The target was a bacterial PilT-like protein.

Target sequence: MISVDTNVIIRLLTGDEQEQFQRAKSLFANENILIATTVILECEWVLRYAYHFSPDEIVNGFQALFGLSNVKLQEASGIYTAIHWHKQGMDFADAIHLATSQGSESFATFDKKFIKSALEITDLLVNEP

Starting nanobody sequence: QVQLVESGGALVQPGGSLRLSCAASGFSVGNAVIRWYRQAPGKEREWVAGMWYFFETQSYEDSVKGRFTISRDDARNTVYLQMNSLKPEDTAVYYCNVYKKKWYWGQGTQVTVSS

Folding the sequences together gives this model.
């Protein structure tokens, strides 16, 4: 099983550097792949801000990638929950943070938009401290 | 040299259909993420549709879902945008766009939806 960093995934998804794309494609064709939660978070940021992909494009790309039989996620249930909340309007990073913190009594933030989204979308407590 | 040339823009009545073409040269459309953007007068350019390189997964902006379809013809090295049930708010210059080490844009094709 091989872990991959953000750049390997970005090359696979975008094909923006052909030599590295071919090497990433070969890696995903021949190996079992583990993707860390922090890598997924960084991928979304890079695709949105450096490549100007929309949220819908990014979710579609992630769902295609995560659907490969040889790809495993470090925190699969948390990531799928976060994607579900994100599709209902929660910011992706907020969704990841909340989904991976579900063992806690509550989540504290100063972000009023995050508090509102969590109230509308989840049954989890998200409050200003 | 990477080049993108859009064509197929026209004046159509509401409810009409158009198919836009983006002819590529200098690279293979089968090796790139190709996207359609549009820009209405006085507005910023907005994403319309895209196709992921590796998975050929299609994606659409919410206002065009079910009406627009992106497709690719590798033999002709061309990407298409089929636009059905056109509305006046679809009036814009439509651009195709690719990333190959940097961003490349076509010159655009005008779509006007008006009675």

All structures and binding effects described here were predicted by computation, and none was measured in a laboratory.

The first trial made the mutation W52N in the binder's CDR2, and predicted affinity fell. The tryptophan had lain against target L13, L47, F53, E57 and G61 and formed a hydrogen bond to the backbone of E57. The mutant could not be placed on the target with confidence, but a small polar amide was probably a poor substitute on this largely nonpolar patch. The starting design was kept.

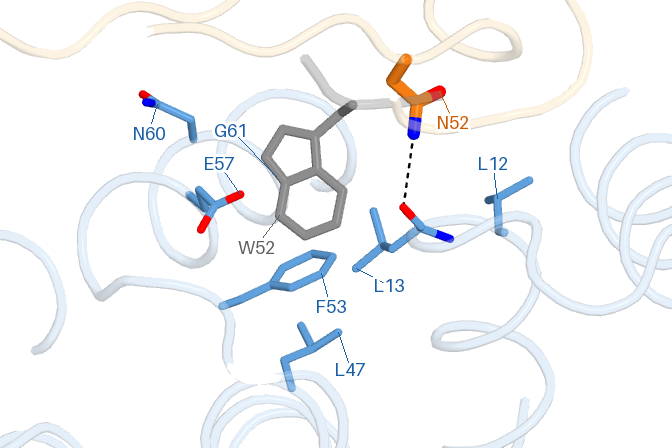
W52N near target L13, L47, F53 and E57, with the old side chain in gray, the new one in orange and the target's residues in blue. Here and below, any dashes link polar atoms that lie close in one sampled model; the discussion ignores those that don't recur across predictions.

G50S/T57L/Y99D also scored below the starting design. In CDR2, G50 and T57 had only grazed the target, whereas Y99 in CDR3 had rested on target Y51. No reliable model of the new complex emerged. Trading an aromatic contact for a negative charge near target D16 may have hurt, although its effect could not be separated from those of the other mutations.

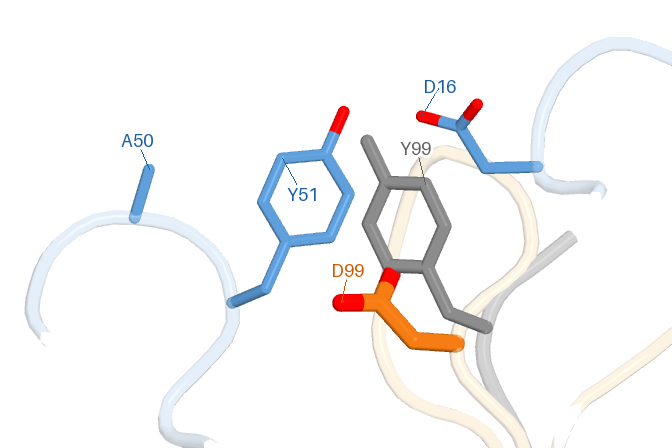
Y99D beside target D16, A50 and Y51.

With Y53P in CDR2, predicted affinity rose sharply. The tyrosine had contacted target T14, G15 and F21; the proline kept F21 and settled against L13. Elsewhere, binder N31 reached target F21, and the backbone of binder K101 gained a hydrogen bond to target D16. The compact, nonpolar ring may have stiffened the loop and let its neighbors approach more closely. This became the best design so far.

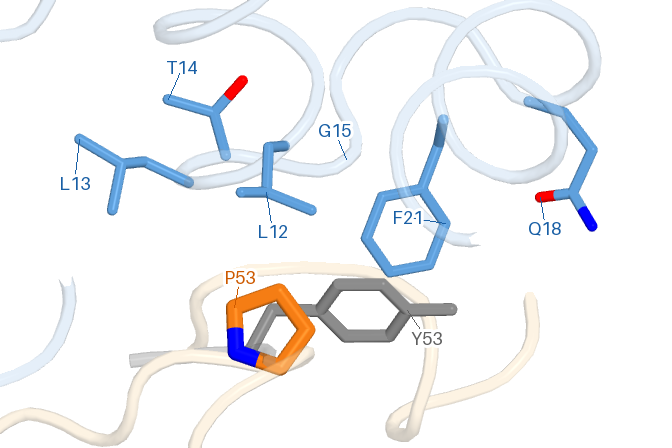
Y53P among target L13, T14, G15 and F21.

Added to that design, W52L/K100L/K101G was predicted to stabilize the complex and was carried forward. Binder L52 retained the contact with target F53 but gave up the tryptophan's contacts with L13, E57 and G61 and its hydrogen bond, by then to N60. In CDR3, hydrogen bonds to target G15 and D16 disappeared. Binder P53 and F55 gained contacts with target T14 and L12, respectively, and the packing of binder S59 shifted from target N60 to D56. The losses at the mutated sites did not explain the improvement, which may have come from a better seating of CDR2.

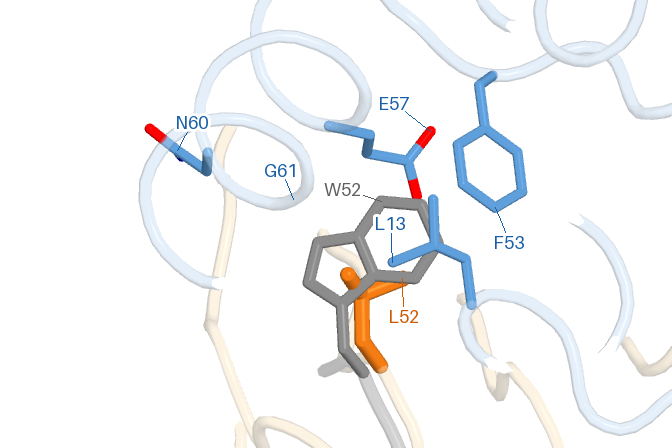
W52L with target L13, F53, E57, N60 and G61.

The CDR1 mutation A32V scored above the best design so far and was retained. Alanine had scarcely reached target T14, while valine packed against target G15. Because glycine leaves its backbone exposed, a somewhat larger nonpolar side chain could plausibly fill the space over this loop.

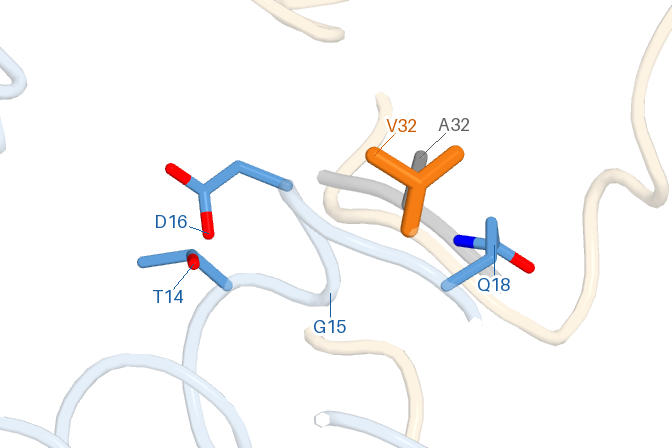
A32V next to target T14, G15, D16 and Q18.

Predicted affinity was much lower with S59R/Y99R, and the pair was discarded. Serine 59 in CDR2 had fitted against target D56 and E57 and hydrogen-bonded to N60; arginine merely leaned on N60. Binder R99 preserved the contacts with target D16 and Y51 and added a salt bridge to D16, but binder N31, P53 and F55 lost interactions with target Q18, T14 and L12, respectively. Bulk at position 59 may have displaced the binder enough to outweigh the new charge pairing.

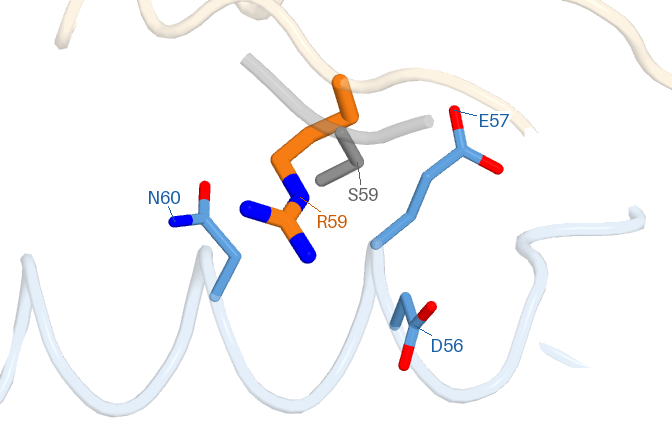
S59R beside target D56, E57 and N60.

G50S/P53R/Y99S was predicted to destabilize the complex severely. It removed the binder proline that had nestled against target L13, T14 and F21, along with the tyrosine that had covered target D16 and Y51. The new contacts could not be modelled reliably. Given the earlier gain from proline, a long charged residue at position 53 was a likely contributor, though this trial did not isolate it.

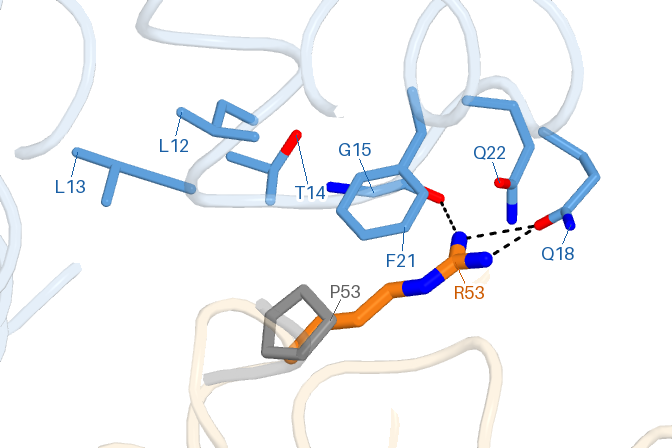
P53R near target L13, T14, Q18 and F21.

When N31L was tried alone in CDR1, predicted affinity fell. Leucine kept the contact with target F21, and its backbone still hydrogen-bonded to target Q18. Its side chain, however, could only rest against Q18, where the asparagine amide had formed a hydrogen bond of its own. Nonpolar contact apparently did not repay that loss, and asparagine stayed.

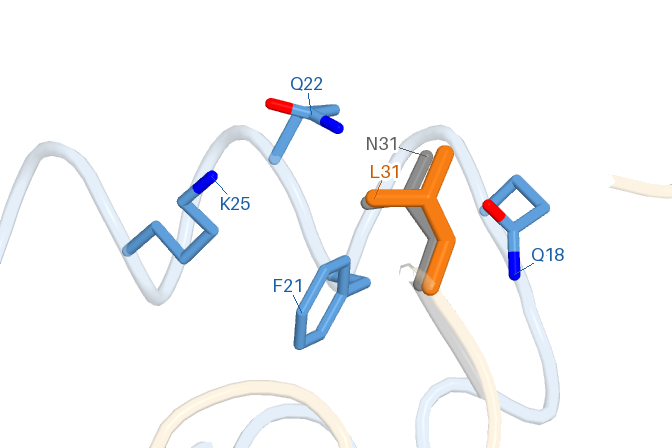
N31L with target Q18, F21, Q22 and K25.

N31E/F54L/S59D scored far below the best design so far, with no dependable binding geometry. Previously, binder N31 had engaged target Q18 and F21, binder F54 had lain against target L12, F21 and K25, and binder S59 had sat by target D56, E57 and N60. An aspartate next to the acidic D56 and E57 would be expected to be repelled, but any of the mutations could have contributed.

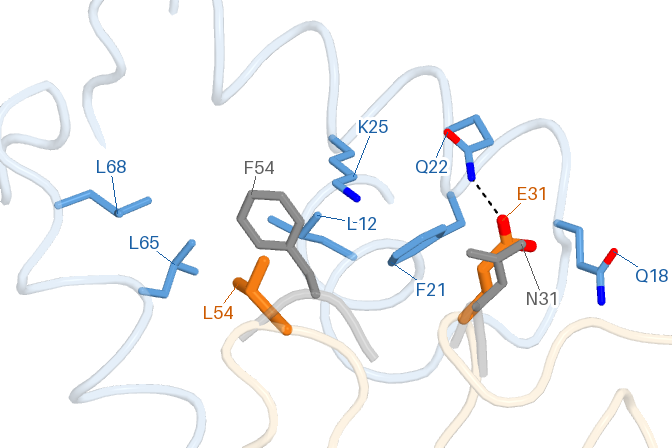
N31E and F54L near target L12, Q18, F21 and K25.

S59N, made on its own, was predicted to destabilize the complex. Asparagine maintained the hydrogen bond to target N60 and the contact with E57, but no longer packed against D56. Binder R35 also lost its hydrogen bond to the backbone of target Y51. Even a modest enlargement seemed to disturb the fit, suggesting that serine's size mattered as well as its polarity.

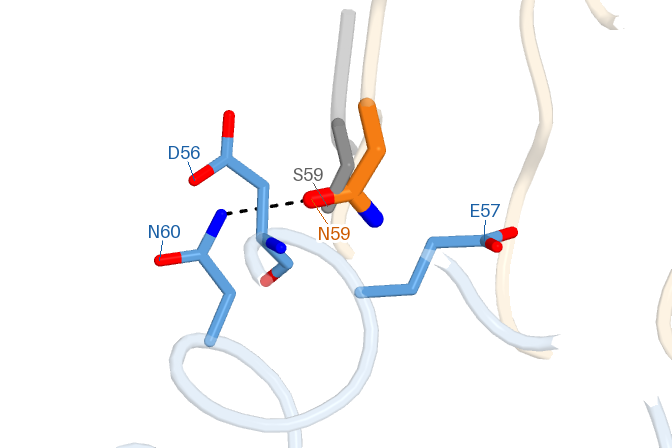
S59N alongside target D56, E57 and N60.

Predicted affinity fell steeply with L52K/Y99R. Binder K52 abandoned target F53, instead touching G61 and hydrogen-bonding to the backbone of E57. Binder R99 formed a salt bridge with target D16 and a hydrogen bond to the backbone of A50, while binder N31, F55 and S59 lost interactions with target Q18, L12 and D56, respectively. Placing a charge on a nonpolar patch costs it the company of water, and that penalty at position 52 may have exceeded the value of the new polar bonds. Neither mutation was kept.

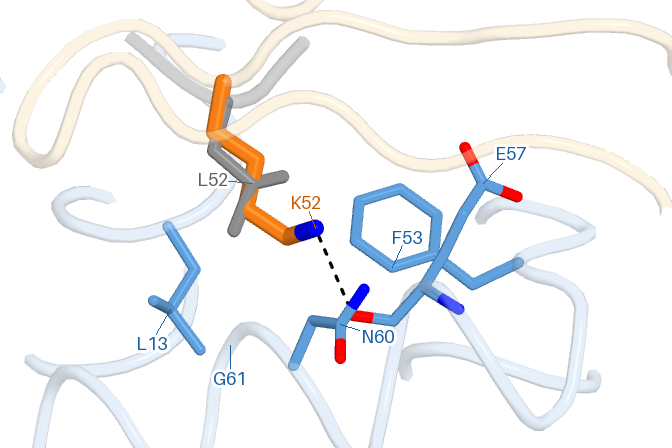
L52K among target L13, F53, E57 and G61.

V33P in CDR1 gave a much lower predicted affinity. Proline touched target T14 and F53 just as valine had, but the main-chain hydrogen bond between binder residue 33 and target T14 vanished. Proline has no amide hydrogen to donate and restricts backbone shape, which probably accounted for the loss. Binder V32, R35 and P53 also lost their respective links to target G15, Y51 and T14.

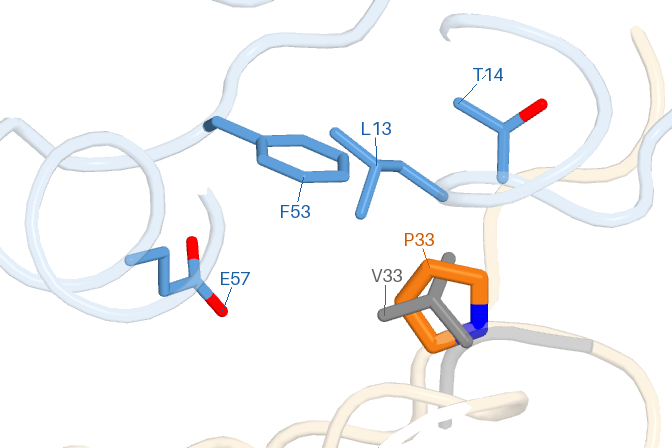
V33P next to target L13, T14, F53 and E57.

V33A/Y99K raised predicted affinity and became the best design so far. Alanine let go of target F53 but preserved both the packing and the main-chain hydrogen bond with T14. Lysine kept the tyrosine's contacts with target D16 and Y51 and added a salt bridge to D16. Nearby, the backbone of binder G101 became hydrogen-bonded to target D16 and binder L100 moved from D16 onto Q18, although the side chain of binder N31 lost its bond to Q18. Better pairing of CDR3 with the acidic target loop was a plausible cause, but neither mutation was tested alone.

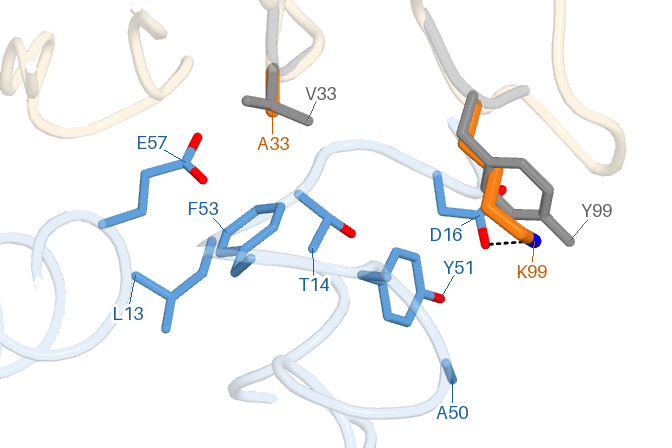
V33A and Y99K with target T14, D16, Y51 and F53.

F54L/Q58K/K99R left predicted affinity about the same and was not adopted. Arginine reproduced the lysine's interactions with target D16 and Y51, and binder residue 58 stayed at the fringe of target N60. Binder residue 54 moved from target L12, F21 and K25 to A64 and L65, while its neighbor F55 lost target L12 and L13. The nonpolar tip of CDR2 appeared able to adopt more than one arrangement. The result also hinted that R99 had not been the main liability in the earlier trials containing it.

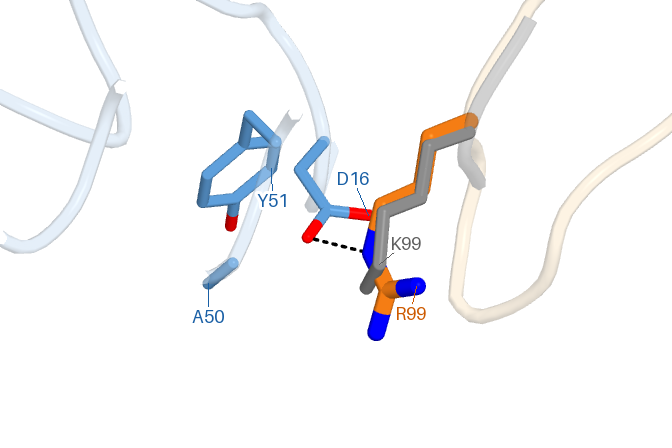
K99R beside target D16, A50 and Y51.

N31I/S59G scored below the best design so far. Isoleucine lay against target Q18 and F21 but lacked the backbone hydrogen bond to Q18. Glycine surrendered the serine's hydrogen bond to target N60 and most of its contact with D56 and E57. Binder T57 and Q58 picked up interactions with target N60, while binder G101 lost its bond to the backbone of target D16. The lost polar interactions probably outweighed the gains, though the cost could not be assigned to either site.

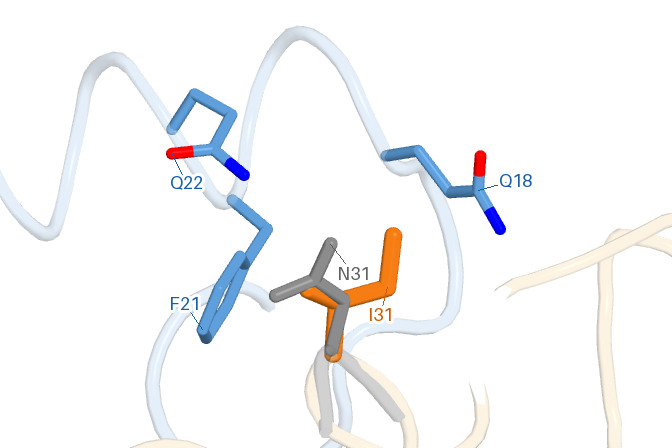
N31I near target Q18, F21 and Q22.

With F55G in CDR2, predicted affinity was essentially unchanged. The phenylalanine had spread across target L12, L13, A64, L65 and L68, whereas glycine made no lasting contact. Binder F54, however, left target F21 and K25 and took over L13, A64 and L65. This substitution by a neighbor may explain why so extensive a contact could be removed at little apparent cost. F55 was nevertheless retained.

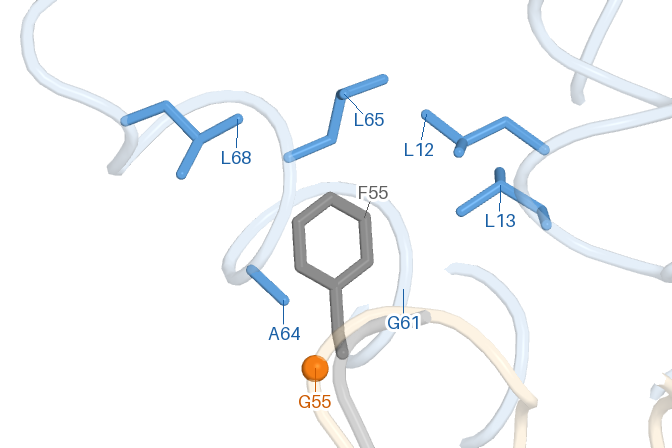
F55G among target L12, L13, A64, L65 and L68.

N31H/G50A/G101A was predicted to destabilize the complex. Histidine held on to target F21 but lost the backbone hydrogen bond to Q18. Binder A50 pressed against target E57, and the framework residue W47 lost its hydrogen bond to that glutamate. Binder A101 no longer made the glycine's backbone bonds to target D16. The added methyl groups may have crowded these sites or altered the backbone, but their effects were not separable from that of the histidine.

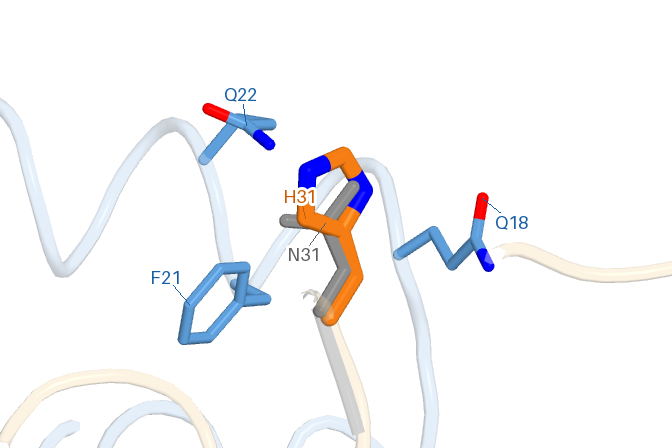
N31H beside target Q18, F21 and Q22.

R35P in CDR1 scored far below the best design so far. Arginine had formed a salt bridge with target E57, lain along F53 and E57, and hydrogen-bonded to the backbone of Y51 and H52. Proline offered only a glancing contact with E57. The salt bridge between binder K99 and target D16 also broke, and binder A33 and L100 lost their packing on target T14 and Q18. Removing the long charged side chain and constraining the backbone could both have contributed.

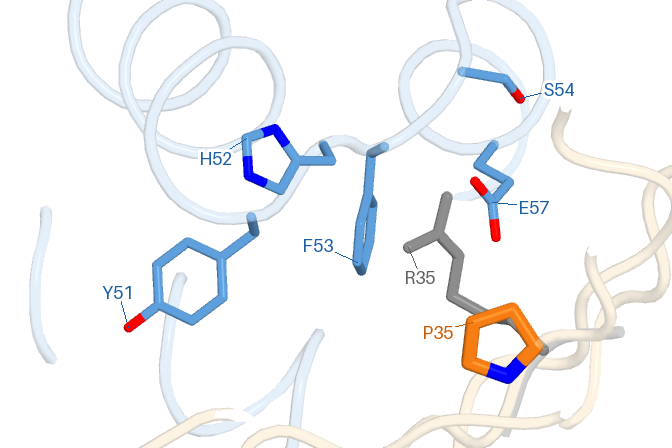
R35P with target Y51, H52, F53 and E57.

The best design overall was the one obtained with V33A/Y99K. It carried A32V/V33A/W52L/Y53P/Y99K/K100L/K101G relative to the start, its predicted affinity was far higher, and its interface was modelled with confidence.

Final sequence: QVQLVESGGALVQPGGSLRLSCAASGFSVGNVAIRWYRQAPGKEREWVAGMLPFFETQSYEDSVKGRFTISRDDARNTVYLQMNSLKPEDTAVYYCNVKLGKWYWGQGTQVTVSS

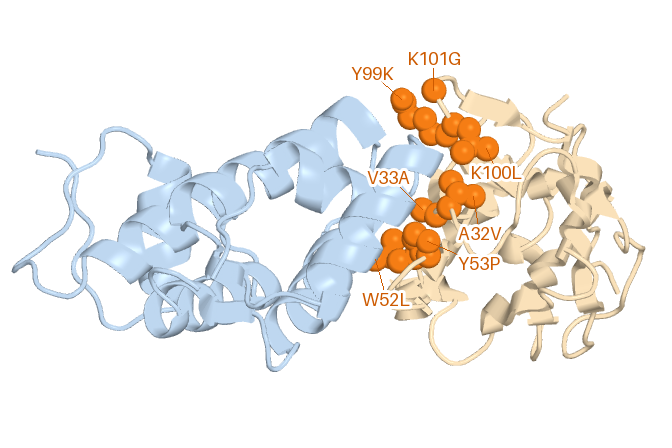
The whole final complex, with the target in pale blue, the binder in pale orange and the side chains that differ from the start as orange spheres.

Taken together, the predictions favored a nonpolar CDR2 surrounded by well-placed polar interactions. Proline at binder position 53, against target L13, T14 and F21, gave the clearest single gain, and valine was better than alanine at 32. Position 52 appeared to need a hydrophobic side chain facing target F53. Binder F54 and F55 covered the patch around target L12, F21 and L65, with some freedom to rearrange.

Among the polar interactions, the favored design met target E57 with binder R35 and W47, and target D16 with a positive side chain at 99 and the backbone of G101. It paired a small residue at 33 with the main chain of target T14, asparagine at 31 with target Q18, and serine at 59 with target N60. The predictions argued against proline at 33 or 35, polar or charged residues at 52, and the tested replacements for N31 and S59. Less certainly, because these came only in combinations, they also disfavored enlarging G50 or G101, putting arginine at 53, and placing acidic side chains opposite target D16, D56 or E57.